Designing a minibinder against an alphaproteobacterial tellurite resistance protein

This site posed a problem of mixed chemistry. Aromatic side chains that suit a nonpolar partner lay beside charged residues and loop backbone, whose polar groups are costly to bury without a hydrogen bond. The target was a tellurite resistance protein from Alphaproteobacteria, possibly a single domain of it, and the binder was a helical protein of 80 residues. All structures and outcomes here were computed, and none was tested experimentally.

Target sequence: MSYVRWSRNVNSHKTPSNQRPEGLPDGVEPYRQSPVFTQDSVPDAFLQEHNTKDGVWAVIHVDSGKLFFEVPSTGTEKTLEAGDITVAEPVVPHRVEPIGAVSFWVEFWR

Starting binder: QISEEERKELLSIFLIALMQEPPEEPRGYIRLLARLIRAVRNGEALSPEEQRLAREAIEEYASPSERRRAEEILERYINQ

The predicted pose of the binder on its target:
Amino acid sequence: MSYVRWSRNVNSHKTPSNQRPEGLPDGVEPYRQSPVFTQDSVPDAFLQEHNTKDGVWAVIHVDSGKLFFEVPSTGTEKTLEAGDITVAEPVVPHRVEPIGAVSFWVEFWR
Amino acid sequence: QISEEERKELLSIFLIALMQEPPEEPRGYIRLLARLIRAVRNGEALSPEEQRLAREAIEEYASPSERRRAEEILERYINQ
């Protein structure tokens, strides 16, 4: 088991994506990546409704396994699998839930 | 006093705040937020600056349905 360090933008390992996820407005750009989370390391707040601040999109990337994604206010429910992404819009409460073993990470855009 | 579950609820909000802060924020803000997280994890008293930051983080980052509960938990923590 390895810890995923908080990314610091000191060695350029973090590269802005050239492939823009659908659902992002023109002019926003990525500025931060989370560590990789697993079913054992996901913050409890992610399992409950939470949101980003105004002007901040969260792009959720699933690397392996399955991750449930829900937006209760709109009734959106998705099961994300390896290679899938989804976008959480600013301020809109959402949550995730691991379905068994999973790895995923979040990229914040503004 | 707050329970372990209540502590995790507060810490999750503060972690979400830390994760979203853009790099141009003043260095002191991110460092203060990290100190707040460590203090709450360890059950330590909060400085006035940390108390203010904690209230601001809840207002900005807790969802509307979670905000009042998080404020109540924080106030019990501060007044212990």

Initially, the binder's first helix laid Leu15, Ile16 and Met19 against a target patch including Pro43, Ala45, Phe46 and Phe108, while the following loop reached the target's Tyr31, Arg32 and Arg110. Each candidate was made by editing the template, meaning the best binder so far, and was compared with it.

E24D left computed binding about the same. Glu24, in the loop after the binder's first helix, had formed a salt bridge with the target's Arg110, whereas the shorter aspartate made no steady contact. The bridge apparently contributed little, and the edit was not kept.

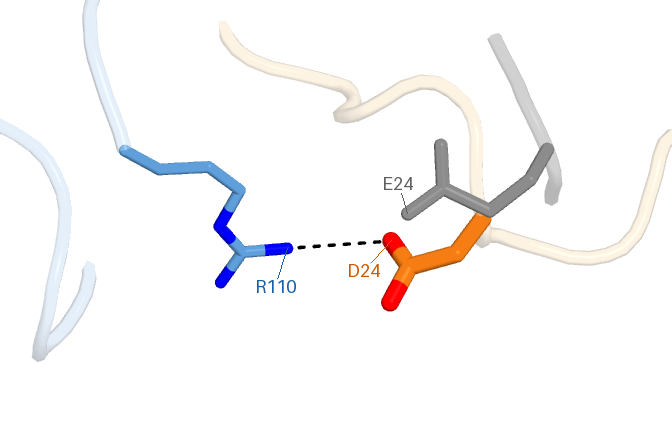
E24D beside the target's Arg110, with the old side chain in gray, the new one in orange and target residues in blue. These views use one predicted model apiece and draw its polar contacts as dashes; some don't hold up in repeat predictions, and the text doesn't count them.

With I16V, computed binding held steady. In the first helix, isoleucine had touched the target's Ala45, Phe46 and His50, and valine retained only Phe46. Elsewhere, the binder's Glu66 met the target's Gln48, while its Ser12 lost a hydrogen bond and its Glu24 the salt bridge. A smaller nonpolar residue seemed tolerable, but Ile16 stayed.

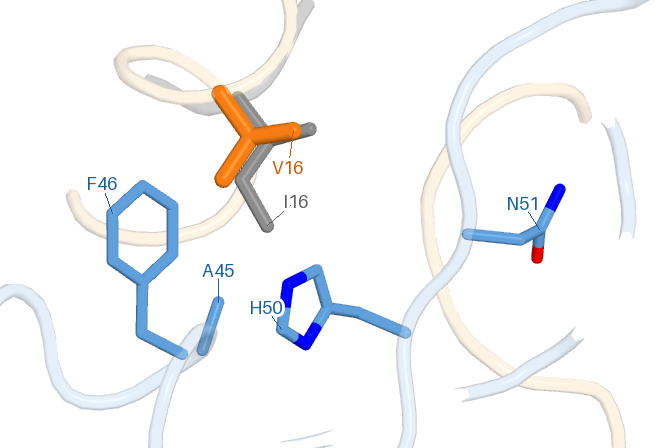
I16V with the target's Ala45, Phe46, His50 and Asn51.

E66Q made no real difference to computed binding. Glu66, in the fourth helix, had only grazed the target's Gln48 and Glu49, and glutamine formed a hydrogen bond to Gln48. That bond may merely have replaced one to water, and the template was unchanged.

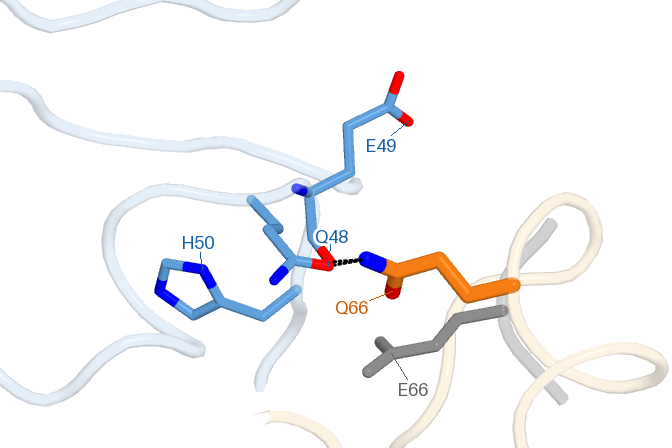
E66Q near the target's Gln48, Glu49 and His50.

Q20D sent computed binding down. Gln20, ending the first helix, had hydrogen-bonded to the backbone of the target's Asn51 and Lys53 and rested against Thr52 and Phe108. The variant could not be placed reliably and was dropped. A negative charge so near an aromatic ring may have been costly to bury.

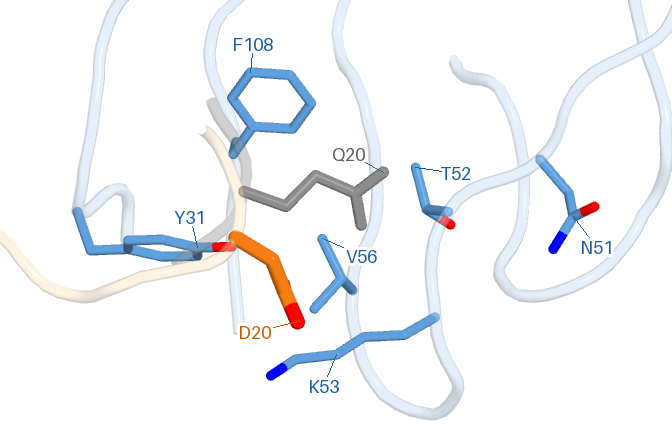
Q20D laid onto the earlier design's pose, with the target's Tyr31, Asn51, Thr52, Lys53 and Phe108.

After E21A, computed binding stayed level. This loop residue hydrogen-bonded to the target's Arg32 through its backbone, which alanine could do equally well. The binder's Ile16 and Pro22 lost contact with the target's Ala45 and Tyr31 respectively, at no evident cost. Glu21 was retained.

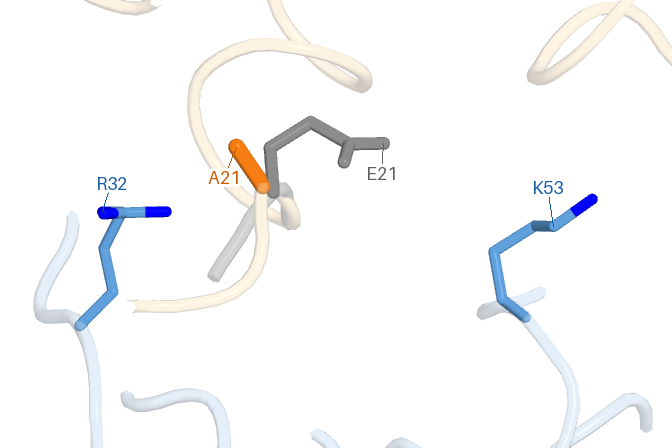
E21A beside the target's Arg32 and Lys53.

S65T also left computed binding roughly where it was. Ser65, in the fourth helix, had just brushed the target's Glu49. The threonine variant's placement was uncertain, so contacts could not explain the result, and the edit was set aside.

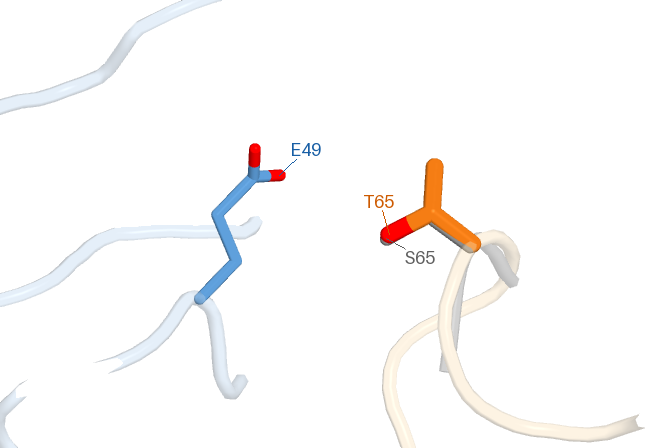
S65T laid onto the earlier design's pose, near the target's Glu49.

With Q20A, computed binding went up. Alanine gave up glutamine's hydrogen bonds to the target's Asn51 and Lys53 but kept the backbone bond to Tyr31 and the contact with Phe108. The binder's Pro22 now met the target's Lys53 and Val56, and its Tyr61 met Thr52, although its Ser12 lost hydrogen bonds to the target backbone. Given the aspartate result, a small, uncharged residue probably let the surfaces settle together. This candidate became the template.

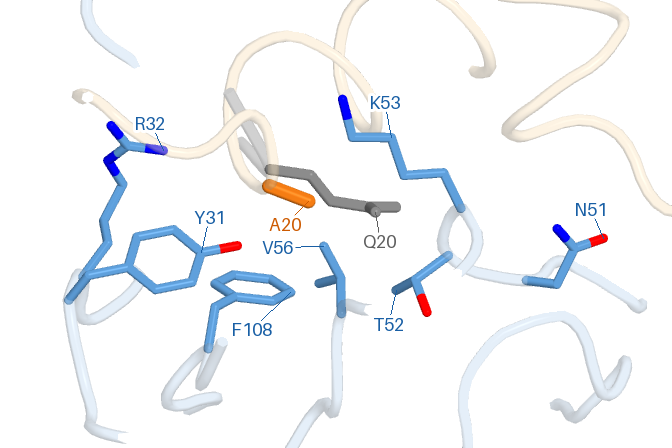
Q20A among the target's Tyr31, Asn51, Thr52, Lys53, Val56 and Phe108.

Computed binding went down with M19I. Methionine had reached from the first helix to the target's Phe37, Phe46 and Phe108, and the isoleucine variant had no dependable placement. A flexible, unbranched chain may fit among these rings better than one branched near the backbone. Met19 stayed.

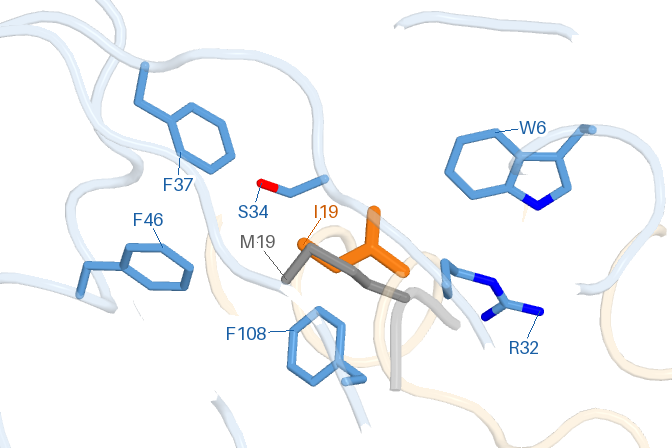
M19I with the target's Trp6, Phe37, Phe46 and Phe108.

S63G drove computed binding sharply up. Ser63, in the loop before the fourth helix, had touched the target's Glu49 and Pro93 and made a backbone hydrogen bond to Asn51. Glycine instead paired backbone to backbone with Glu49, perhaps because it allowed a closer approach or a turn unfavorable for serine. The binder's Ser12 also settled against the target's Pro43 and Asp44 and regained its bond to the Ala45 backbone, while its Pro22 left Tyr31. The edit joined Q20A in the template.

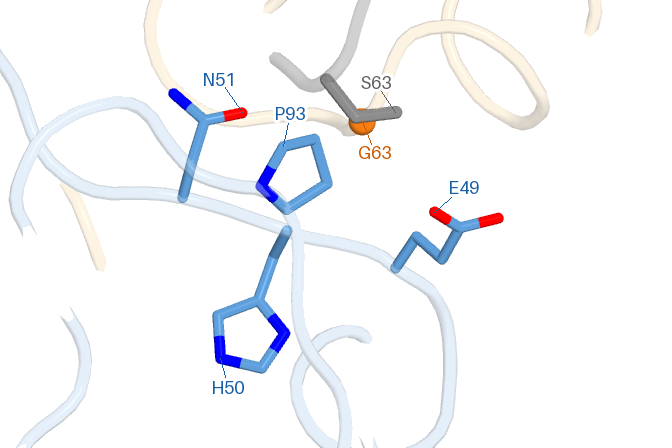
S63G beside the target's Glu49, His50, Asn51 and Pro93.

For E21L + A34M + R69K, computed binding went down. In this template Glu21 formed a salt bridge with the target's Lys53, and leucine lost it while keeping the backbone bond to Arg32. Binder positions 34 and 69 made no steady contact before or after. The lost bridge was a plausible cause, though this candidate could not separate the edits, and it was discarded.

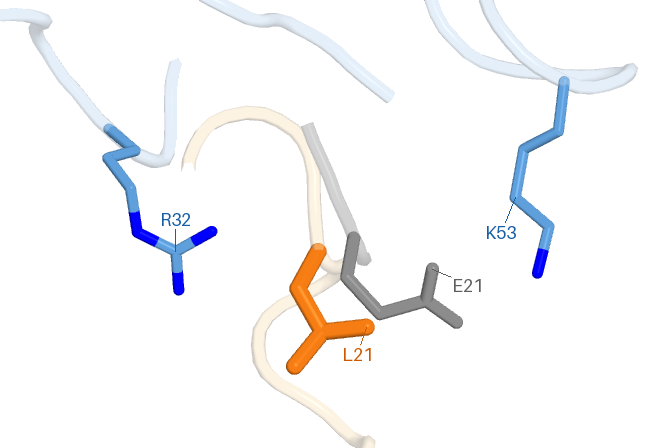
E21L beside the target's Arg32 and Lys53.

R69K alone had no appreciable effect on computed binding. The edit preserved a positive charge in the fourth helix, where neither side chain steadily touched the target. It was not carried forward.

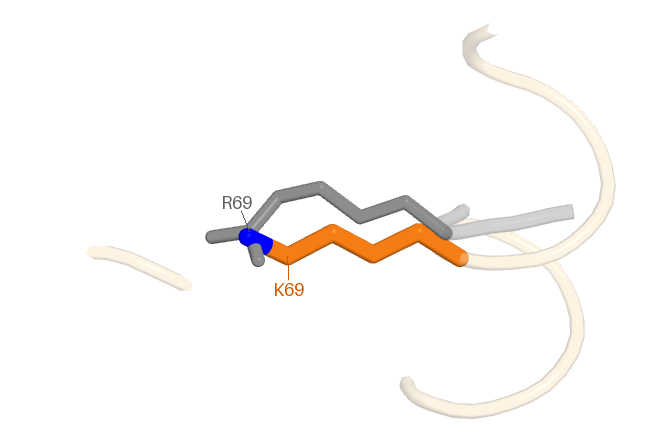
R69K, with no target residue close enough to be drawn.

M19V brought computed binding steeply down and was rejected. Valine kept the backbone bond to the target's Arg32 and touched Trp6 and Phe108, but lost Phe37 and Phe46. Together with the isoleucine result, this suggested that nonpolar character was insufficient without methionine's reach and flexibility.

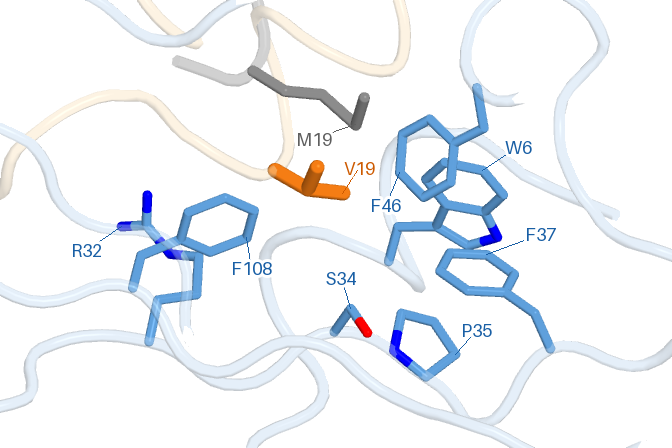
M19V with the target's Trp6, Arg32, Phe37, Phe46 and Phe108.

Computed binding was essentially unchanged by A34M, which was not kept. Neither residue at this second-helix position made steady target contact, although the binder's Glu21 gained packing against the target's Lys53. With A34M and R69K each neutral alone, E21L became the likeliest cause of their joint decline. Since alanine had been tolerated there on an earlier template, either the salt bridge now mattered more or leucine itself was unsuitable.

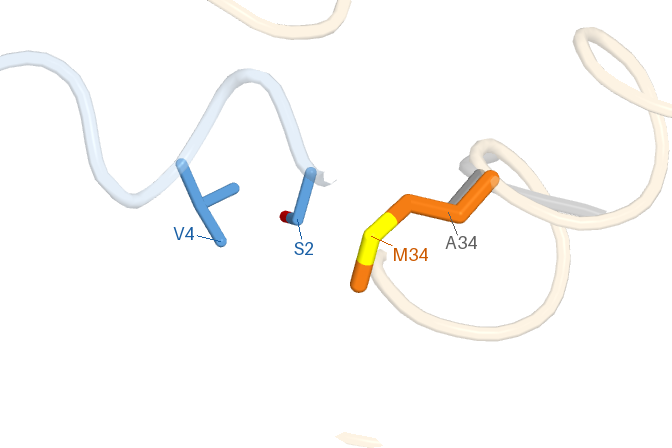
A34M with the target's Ser2 and Val4.

S65L took computed binding down. The binder's Ser65 now hydrogen-bonded to the target's Glu49, whereas leucine made no steady contact. Removing a hydroxyl partner from that acidic residue probably explained the loss, and the template stood.

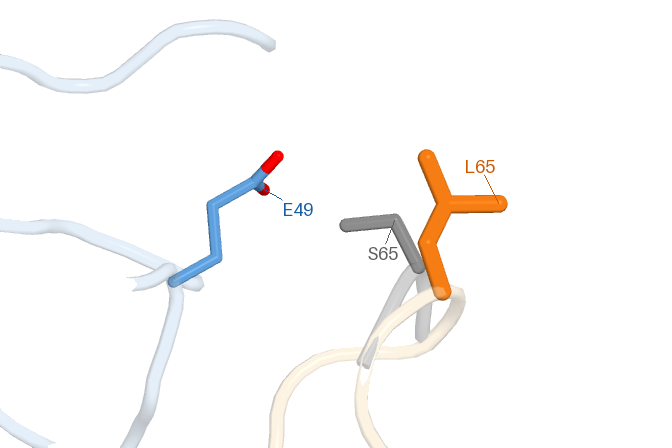
S65L near the target's Glu49.

With S12V + E21H + P23F, computed binding went far down. The edits replaced a serine bonded to the target's Ala45 backbone, a glutamate paired with Lys53, and a proline resting against Tyr31 and Arg110. The candidate could not be positioned with confidence and was dropped. Lost polar contacts or a loosened loop could have contributed, but no single edit could be blamed.

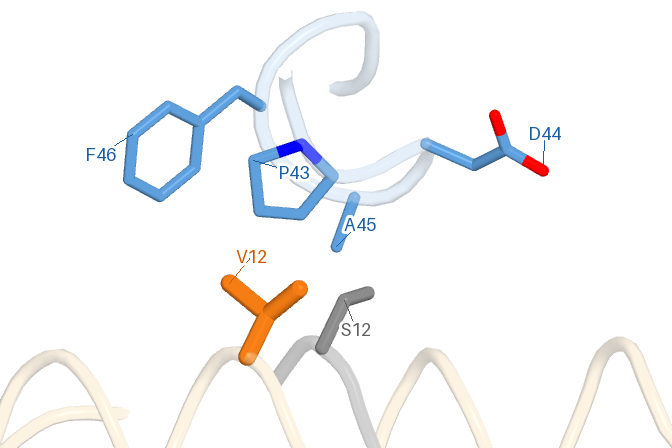
S12V with the target's Pro43, Asp44, Ala45 and Phe46.

E9L + A62M + S65L moved computed binding up, making this candidate the template. In the first helix, Glu9 had hardly touched the target's Asp44, while leucine lay against Asp44 and Ala45 and removed a possible charge repulsion. In the later loop, Ala62 had skimmed the target's Glu49, His50 and Asn51, while methionine reached Ala45. Leu65 again lost the hydrogen bond to Glu49. The binder's Lys8 gained contact with the target's Asp44, its Pro64 left Pro93, and its Glu66 met Glu49 despite their like charges. Since S65L alone had been unfavorable, the gain probably came from E9L, A62M or both, through nonpolar cover around the target's Ala45.

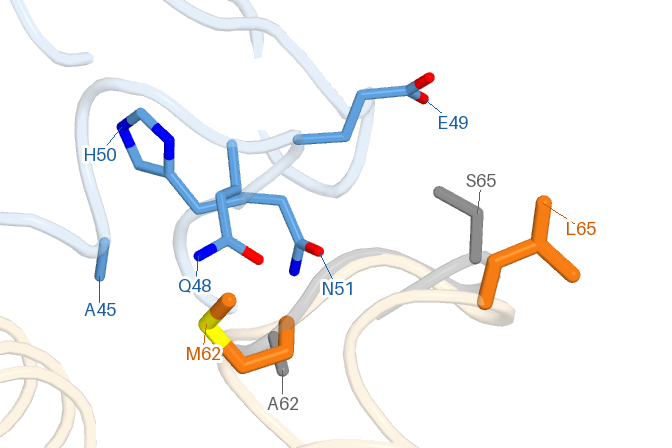
A62M and S65L with the target's Ala45, Gln48, Glu49, His50 and Asn51.

That candidate was the best overall, carrying E9L + Q20A + A62M + G63 in place of Ser63 + S65L. Its computed binding was far above that of the starting binder, and its interface was predicted with confidence.

Final binder: QISEEERKLLLSIFLIALMAEPPEEPRGYIRLLARLIRAVRNGEALSPEEQRLAREAIEEYMGPLERRRAEEILERYINQ

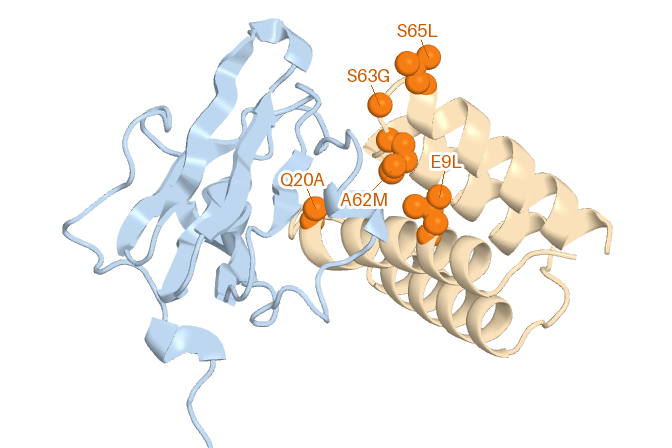
The final complex, with the target in pale blue, the binder in pale orange and side chains that differ from the start as orange spheres.

The predictions favored a binder with long, flexible Met19 among the target's Phe37, Phe46 and Phe108, small, neutral Ala20 beside Phe108, and Gly63 pairing with the backbone of Glu49. They also supported nonpolar cover around the target's Ala45, from the binder's Ile16 and, jointly, Leu9 and Met62. More tentatively, they favored keeping the binder's Ser12 for the target's Ala45 backbone, Glu21 for Lys53 and Pro23 for Tyr31. The choices they disfavored were isoleucine or valine at binder position 19, aspartate at 20, probably leucine at 21, and leucine at 65 on its own. Whether restoring Ser65 would raise the final design's computed binding remained untested.